# Substitutions in a nanobody directed at a DUF4160 protein

A lone histidine on a strand was the only aromatic residue of the site, which was otherwise built from loops and helix. The target was a DUF4160 domain-containing protein from Cytophagales, and the binder was a nanobody.

Target sequence: MPTVALLDGIKIEIFFRDHVPPHIHATSAEHEVLIVIEDGSIYEGSLPRKQLRIAVEYVQNNRTKLLDIWEKYNQK

Starting nanobody: QVQLVESGGGSVQAGGSLRLSCAASGQIDLILNMGWFRQAPGKEREGVAALWALTGRTYYADSVKGRFTVSLDNAKNTVYLQMNSLKPEDTALYYCAALVIVALDDDTYVNKKYWGQGTQVTVSA

Folding the sequences together gives this model.
Amino acid sequence: MPTVALLDGIKIEIFFRDHVPPHIHATSAEHEVLIVIEDGSIYEGSLPRKQLRIAVEYVQNNRTKLLDIWEKYNQK
Amino acid sequence: QVQLVESGGGSVQAGGSLRLSCAASGQIDLILNMGWFRQAPGKEREGVAALWALTGRTYYADSVKGRFTVSLDNAKNTVYLQMNSLKPEDTALYYCAALVIVALDDDTYVNKKYWGQGTQVTVSA
């Protein structure tokens, strides 16, 4: 379970999970959101507004890198 | 609530140009993606061009590459489609679409996809 980035107290991680589109987990304190890598949409959960924007911007800016990590971590 | 209002459609002779506009208004927290789709009579709707709002990445269908340009004015939440060297096969109803994040309340955000009503583009030989 690699931690991919730390952004102003937001931890971005990729977990091995079946049956979910390629996504990242963003956590900040007790909040967690799953964000779809392809488009930055919310799969599940939420973060406070400022942290959510930071996480979504990170995903959109790093889409190709995150998909590459996802593929390597989640074998097909 | 979010509304997409398209403008700029019309009729033009082959080789001509048109510029479509689509303004997004309402309570939008974040625009993720905006783009254009088209549907000709008897055909399935197809993606034409799209733009990822935070990165500026673009997508174009092969049939329009080099002729069409998508752009976004973030200050106006308005996406444009510049269509040059138009061909009769570009004739279609053009739809604006946006994928956005909206607030339901102070702590809850959801994705929403919105469509415009469409604007007709007709290209005569």
């Amino acid at each position: 379970m690699p931690t991919v980035a730390l952004l102003d107290g937001i931890k971005i991680e990729i977990f091995f999970r079946d049956h979910v589109p390629p996504h990242i987990h963003a956590t900040s304190a007790e909040h967690e959101v799953l964000i779809v890598i392809e488009d930055g949409s919310i799969y599940e959960g939420s973060l406070p507004r400022k942290q959510l924007r930071i996480a979504v911007e990170y995903v959109q800016n790093n889409r190709t890198k995150l998909l590459d990590i996802w593929e390597k971590y989640n074998q097909k | 609530q979010v509304q997409l209002v398209e403008s700029g459609g019309g009729s033009v002779q082959a080789g001509g140009s048109l510029r479509l506009s689509c303004a997004a208004s309402g309570q939008i927290d974040l625009i993720l993606n905006m783009g254009w789709f088209r549907q000709a009579p008897g055909k399935e709707r197809e993606g034409v061009a799209a733009l990822w709002a935070l990165t500026g990445r673009t997508y174009y269908a092969d049939s329009v590459k080099g002729r069409f340009t998508v752009s976004l004015d973030n200050a106006k939440n308005t996406v444009y489609l510049q269509m040059n060297s138009l061909k009769p096969e570009d004739t279609a109803l053009y739809y604006c679409a946006a994928l956005v994040i909206v607030a339901l309340d102070d702590d809850t955000y959801v994705n929403k996809k919105y469509w415009g009503q469409g604007t007709q583009v007709t290209v005569s030989a």

All structures and changes in binding were computed, not measured. Each step was compared with the baseline, the best design up to that point. Residues were numbered sequentially along each chain, not by an antibody scheme.

## 1. Asp105Asn/Thr108Leu

Both substitutions lay in CDR3. The starting design could not be placed reliably on the target, so the old residues had no assignable contacts.

With the pair in place, the nanobody was predicted to bind better, and it became the baseline. Leu108 rested against target His31, Leu47 and Pro48, while Asn105 made no lasting contact. Leucine plausibly suited this largely nonpolar patch better than threonine, although neither substitution was tested alone.

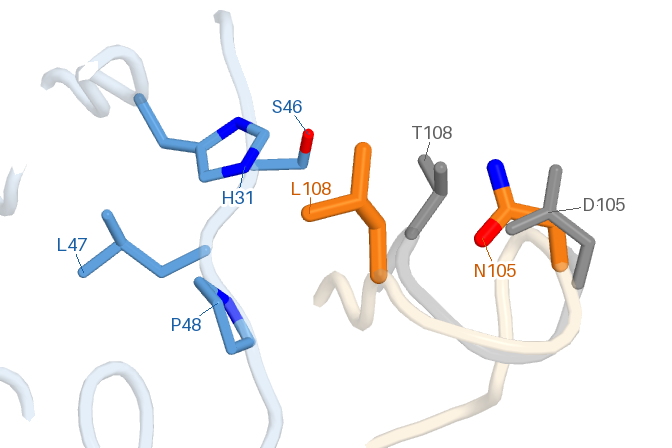
Thr108Leu/Asp105Asn near target His31, Leu47 and Pro48, with the old binder laid onto the new pose, old side chains gray, new ones orange and target residues blue. In every panel, a dashed line is a polar contact in that particular model; the text counts only contacts that most of the models share.

## 2. Leu54Tyr

Leu54, in CDR2, lay against target Glu57. Following its replacement by tyrosine, predicted binding was weaker, and leucine was kept. No dependable pose emerged, so crowding of the target helix by the larger ring remained a conjecture.

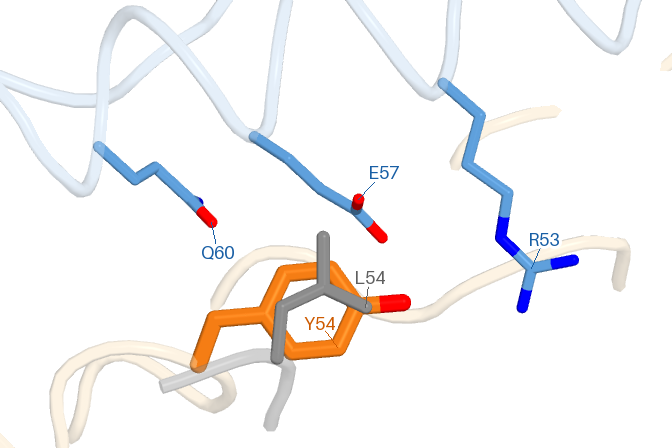
Leu54Tyr with target Arg53, Glu57 and Gln60.

## 3. Leu108Ala

Alanine replaced the CDR3 leucine that covered target His31, Leu47 and Pro48. The complex was predicted to be looser, and the baseline stood. The variant had no well-defined placement, which suggested that a methyl group was too small for this patch and that Leu108 helped anchor the loop.

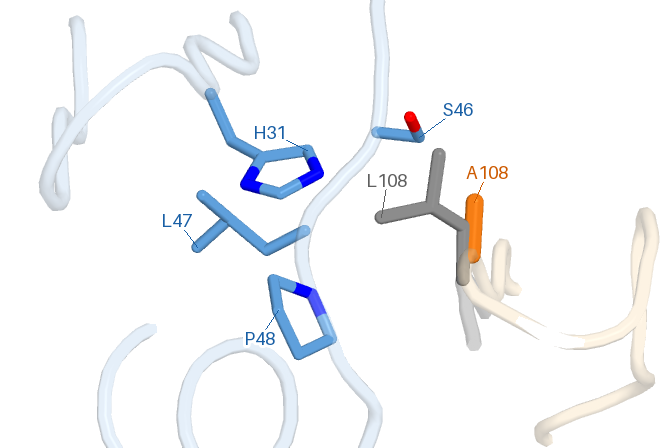
Leu108Ala with target His31, Ser46, Leu47 and Pro48.

## 4. Asp29Tyr

Asp29, in CDR1, formed salt bridges with target Arg49 and Arg53, packing against the former and hydrogen-bonding to the latter through its own backbone.

Tyrosine made the modelled binding neither appreciably tighter nor looser and was not adopted. It hydrogen-bonded to the backbones of these arginines and touched target Arg49 and Leu52. The pose shifted, moving binder Leu32 from target Val56 to Gly40 and Ser41. The new contacts may have roughly offset those lost.

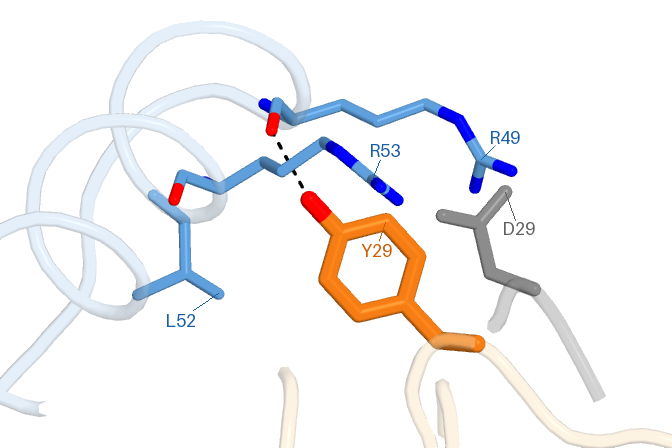
Asp29Tyr with target Arg49, Leu52 and Arg53.

## 5. Thr55Asn/Val110Thr

Thr55, in CDR2, touched target Gln60, and Val110, in CDR3, touched target Ser46. Predicted affinity improved greatly, and both substitutions were carried forward.

Asn55 hydrogen-bonded to the backbone of target Gln60, whereas Thr110 only grazed target Ile42, Gly45 and Leu52. Binder Arg57 gained a bond to the backbone of target Glu38, while the salt bridges from binder Asp29 to target Arg53 and from binder Lys113 to target Asp39 disappeared. Bonds to the target backbone may have outweighed these charge pairs, but the substitutions' separate shares were unknown.

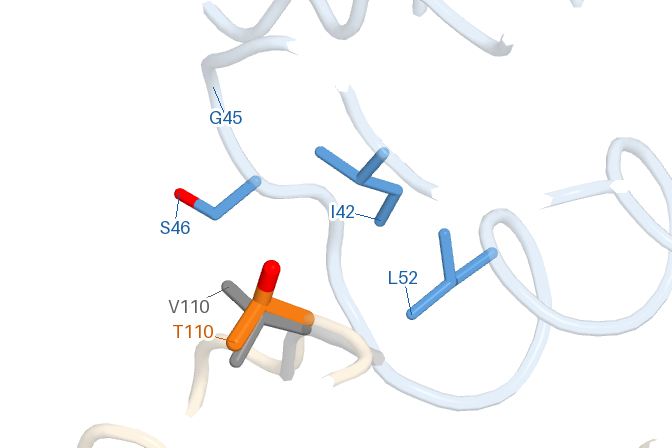
Val110Thr with target Ile42, Gly45, Ser46 and Leu52.

## 6. Leu30Ile

Leu30, in CDR1, leaned on target Arg53. Introducing isoleucine decreased predicted affinity, and the baseline was retained.

Ile30 kept that contact, but in CDR2, Asn55 and Arg57 lost their bonds to the backbone of target Gln60 and Glu38. Those distant losses may have mattered, since the local packing offered no explanation.

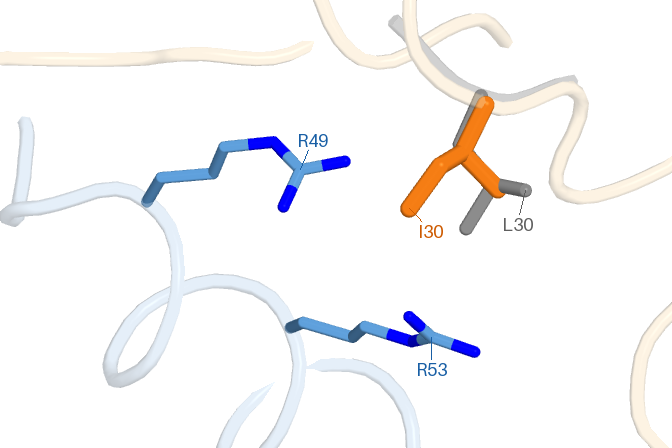
Leu30Ile with target Arg49 and Arg53.

## 7. Leu54Tyr/Ile101Val

Binder Leu54 contacted target Glu57, and Ile101, in CDR3, brushed target Leu52. With both replaced, the nanobody was expected to bind far worse, and the pair was dropped.

Tyr54 stayed against Glu57 and hydrogen-bonded to target Asn61, while Val101 remained at the edge of Leu52. Binder Asn55 and Arg57 again lost their bonds to the target backbone. Given step 2, tyrosine disturbing CDR2 was the likelier cause, though valine could have contributed.

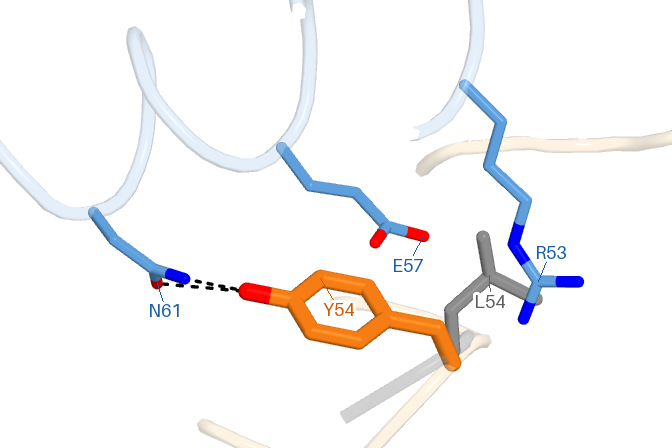
Leu54Tyr with target Arg53, Glu57 and Asn61, the old binder laid onto the new pose.

## 8. Ala53Pro

Ala53, in CDR2, had no persistent contact with the target. Following the change to proline, the nanobody was predicted to bind more strongly and became the baseline.

Pro53 made no persistent contact either, and binder Asn111 ceased to touch target Ser41, so contacts did not explain the gain. Proline restricts backbone rotation and may have steadied CDR2 in a suitable shape.

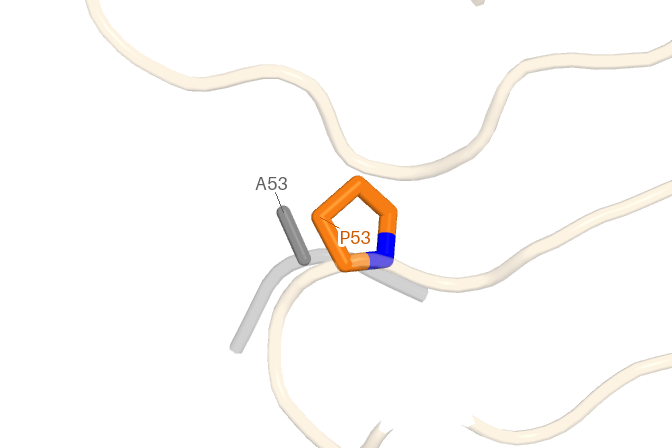
Ala53Pro, with no target residue near enough to be drawn.

## 9. Leu30Asp/Trp52Gln

Binder Leu30 touched target Arg53. Trp52, in CDR2, lay against target Asp39 and hydrogen-bonded to its backbone. The doubly substituted complex was computed to be looser, and neither change was kept.

Asp30 formed a salt bridge with target Arg49, which lost its bridge to binder Asp29. Gln52 bonded to target Asn61, and binder Asn55 released the backbone of target Gln60. The new polar contacts apparently failed to replace the packing of the larger side chains.

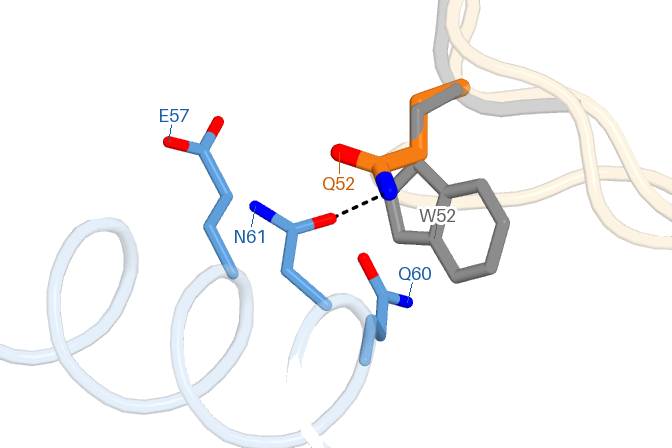
Trp52Gln with target Glu57, Gln60 and Asn61, the old binder laid onto the new pose.

## 10. Leu30Arg/Leu32Ile

In CDR1, Leu30 met target Arg53, while Leu32 packed against target Val56 and hydrogen-bonded through its backbone to target Gln60. The pair made the nanobody a looser binder in the prediction and was set aside.

Arg30 bridged to target Glu57 but still lay against Arg53, bringing like charges together. Ile32 kept the Val56 contact without the bond to Gln60. Either the repulsion or the missing bond could have been responsible.

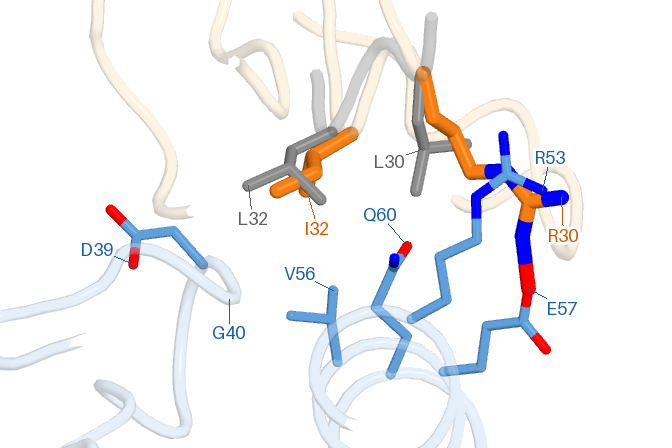
Leu30Arg/Leu32Ile with target Arg53, Val56, Glu57 and Gln60.

## 11. Leu32Phe/Asn111Phe

Binder Leu32 engaged target Val56 and Gln60. Asn111, in CDR3, touched target Ile42 and hydrogen-bonded to its backbone. Predicted affinity was severely compromised, and the baseline stood.

The variant could not be positioned with confidence. Phenylalanine cannot reproduce the side-chain hydrogen bonding of asparagine, and either ring may have been too bulky.

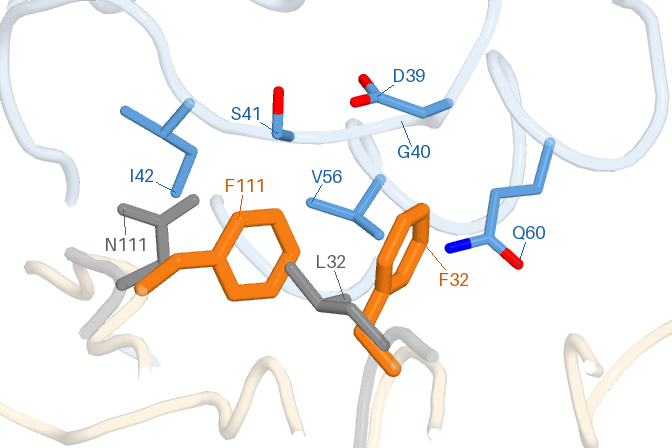
Leu32Phe/Asn111Phe laid onto the earlier design's pose, with target Gly40, Ile42, Val56 and Gln60.

## 12. Trp52Tyr/Asn111Tyr

Binder Trp52 and Asn111 packed against target Asp39 and Ile42, respectively, and bonded to their backbones. Introducing tyrosine at both positions sharply decreased predicted affinity, and the variant was discarded.

No reliable pose was obtained. Tyrosine can donate a hydrogen bond, but its hydroxyl probably could not match the placement of the indole or amide donor.

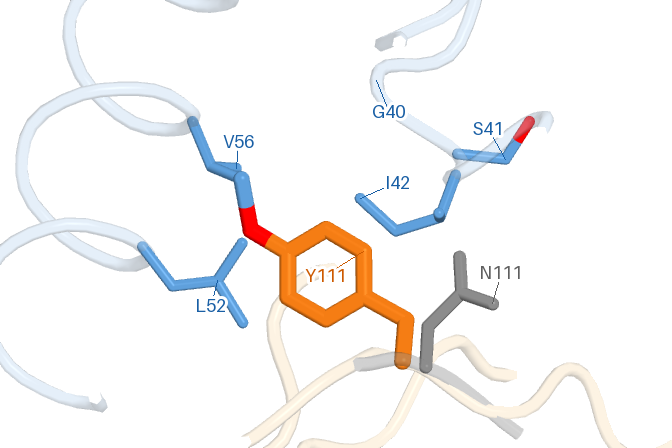
Asn111Tyr with target Gly40, Ser41 and Ile42.

## 13. Leu108Tyr/Tyr109Trp

Binder Leu108 covered target His31, Leu47 and Pro48. Its neighbor Tyr109 lay against target Arg49 and paired backbone to backbone with Leu47. With the larger residues in place, the nanobody was predicted to bind far worse, and neither was retained.

Tyr108 touched target Ser46 instead of the leucine's patch. Trp109 bonded to the backbone of target Leu47 and contacted Arg49 and Leu52. Vacating the patch was a plausible cause, consistent with step 3, though the effect of tryptophan was not isolated.

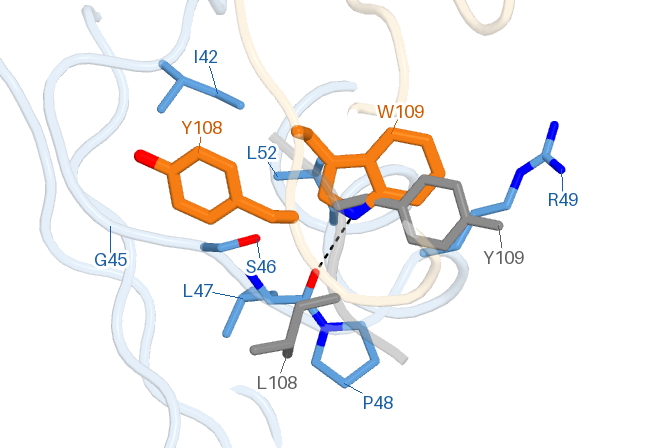
Leu108Tyr/Tyr109Trp with target Ser46, Leu47, Pro48, Arg49 and Leu52.

## 14. Leu54Tyr

Now flanked by Pro53 and Asn55, binder Leu54 touched target Glu57 and Gln60. Following the substitution, modelled binding was much weaker, and leucine stayed.

Tyr54 packed against Gln60 and bonded to its backbone, but binder Asn55 lost its own bond there, and binder Trp52 lost its bond to target Asp39. As in step 7, the ring seemed to gain a hydrogen bond at its neighbors' expense.

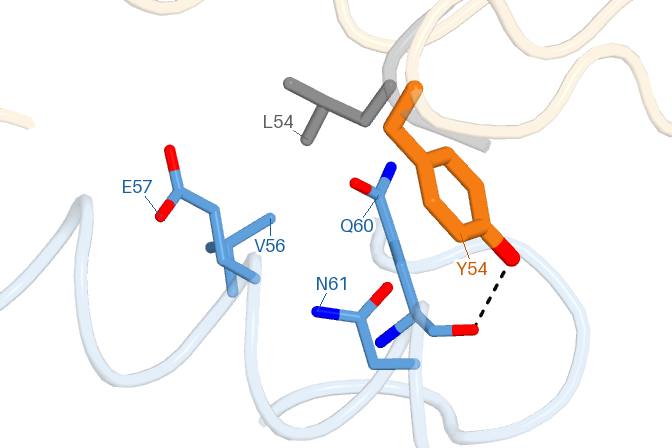
Leu54Tyr with target Val56, Glu57, Gln60 and Asn61.

## 15. Ile101Pro/Leu108Ile

In CDR3, Ile101 rested on target Leu52, and Leu108 on target His31, Leu47 and Pro48. The substituted complex was expected to be far looser, leaving the baseline unchanged.

Pro101 retained the Leu52 contact and bonded through its backbone to target Arg49, but Ile108 merely skimmed target Gly45 and Ser46. Binder Tyr109 lost its backbone pairing with Leu47. The constraint of proline, the branching of isoleucine or both may have displaced the loop.

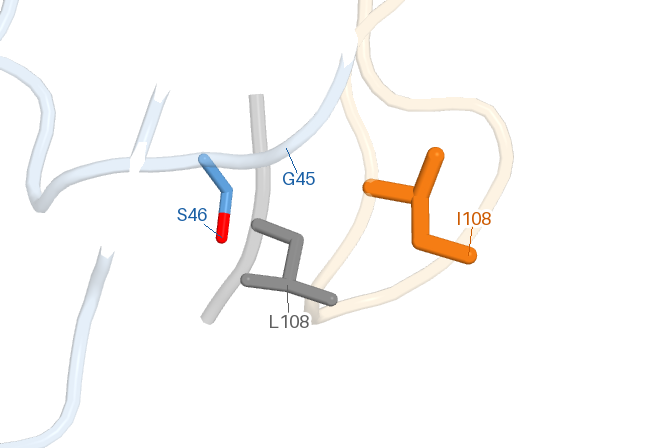
Leu108Ile with target Gly45 and Ser46, the old binder laid onto the new pose.

## 16. Tyr109Thr/Thr110Tyr

Binder Tyr109 engaged target Leu47 and Arg49, and Thr110 by now hydrogen-bonded to the backbone of target Gly45. Exchanging them gave a far looser predicted binder, which was not kept.

Thr109 touched target Ile42 and Ser46, Tyr110 found no stable partner, and binder Trp52 lost its bond to target Asp39. Since composition was unchanged, the loop apparently depended on the order of its large and small side chains.

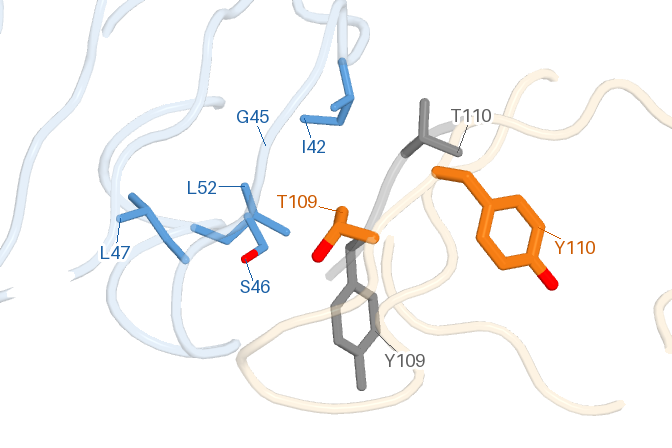
Tyr109Thr/Thr110Tyr with target Ile42, Gly45, Ser46 and Leu47, the old binder laid onto the new pose.

## 17. Leu32Pro

Binder Leu32 met target Val56 with its side chain and target Gln60 with its backbone. Predicted affinity fell steeply with proline, and the baseline was retained.

No trustworthy pose resulted. Proline lacks both a backbone amide hydrogen and the reach of leucine, so it may have disrupted bonding and packing alike.

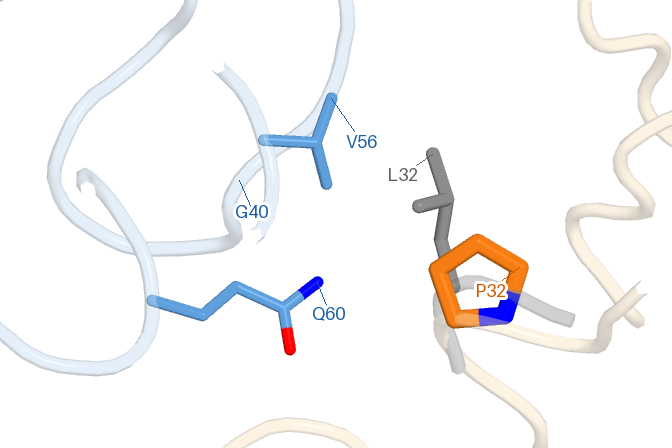
Leu32Pro laid onto the earlier design's pose, with target Gly40, Val56 and Gln60.

## 18. Leu30Ile/Leu32Ile

Binder Leu30 contacted target Arg53, and Leu32 contacted target Val56 and Gln60. Introducing both isoleucines increased predicted affinity, and the pair was adopted.

The earlier contacts survived, Ile32 also reached target Gly40, and binder Asn33 gained a hydrogen bond to the backbone of target Asp39. Leu30Ile had been unfavorable alone in step 6, as had Leu32Ile beside Arg30 in step 10. The isoleucines may have fitted CDR1 better together, but a gain from Ile32 alone or an influence of Pro53 could not be excluded.

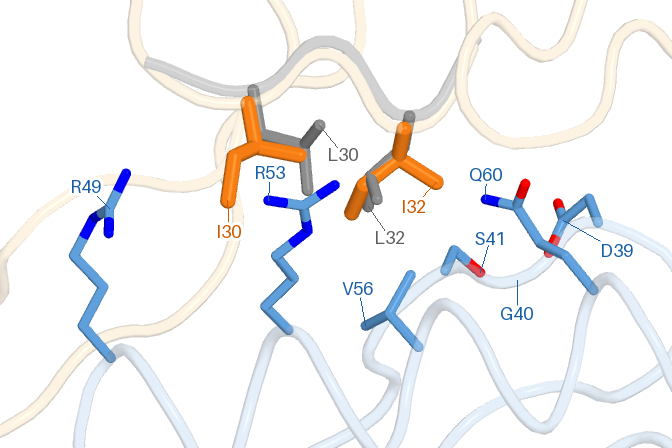
Leu30Ile/Leu32Ile with target Asp39, Gly40, Arg53, Val56 and Gln60.

## The best design and the target's preferences

Step 18 gave the best design, which carried Leu30Ile/Leu32Ile/Ala53Pro/Thr55Asn/Asp105Asn/Thr108Leu/Val110Thr and was predicted to bind far better than the starting nanobody.

Final sequence: QVQLVESGGGSVQAGGSLRLSCAASGQIDIIINMGWFRQAPGKEREGVAALWPLNGRTYYADSVKGRFTVSLDNAKNTVYLQMNSLKPEDTALYYCAALVIVALNDDLYTNKKYWGQGTQVTVSA

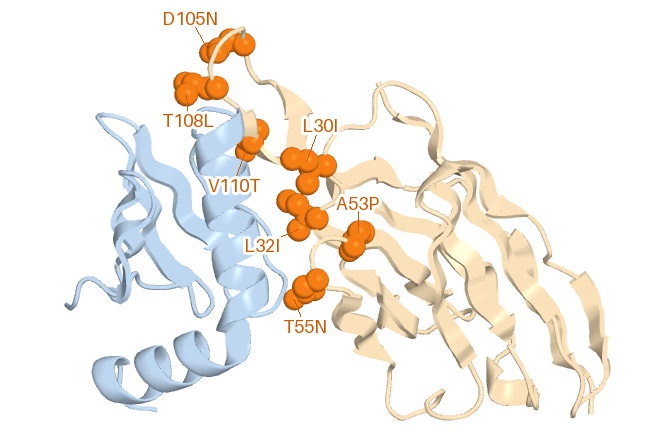
The final complex, with the target pale blue, the binder pale orange and side chains that differ from the start as orange spheres.

The predictions favored aliphatic packing surrounded by hydrogen bonds to the target backbone. In CDR3, this meant leucine at 108 for the target's His31, Leu47 and Pro48 patch, followed by Tyr109 and the small polar Thr110 and Asn111, which bonded to the backbone of target Leu47, Gly45 and Ile42, respectively. The evidence for binder positions 109 to 111, and for 52, came only from paired substitutions.

In CDR2, the favored arrangement placed Trp52 on target Asp39, proline at 53, and Leu54 against target Glu57 and Gln60, with binder Asn55 and Arg57 bonded to the target backbone. In CDR1, it placed isoleucines at 30 and 32 together, against target Arg53 and Val56. Binder Asp29 bridged to target Arg49, although tyrosine had served about as well in an earlier baseline.

The predictions argued against tyrosine at binder position 54, alanine at 108 and proline at 32. Pairs that put a charge at 30, an aromatic ring at 32, 108 or 111, or isoleucine at 108 also fared poorly. A new salt bridge or hydrogen bond was not enough by itself, and the predictions generally favored preserving the Leu108 packing and the existing bonds to the target backbone.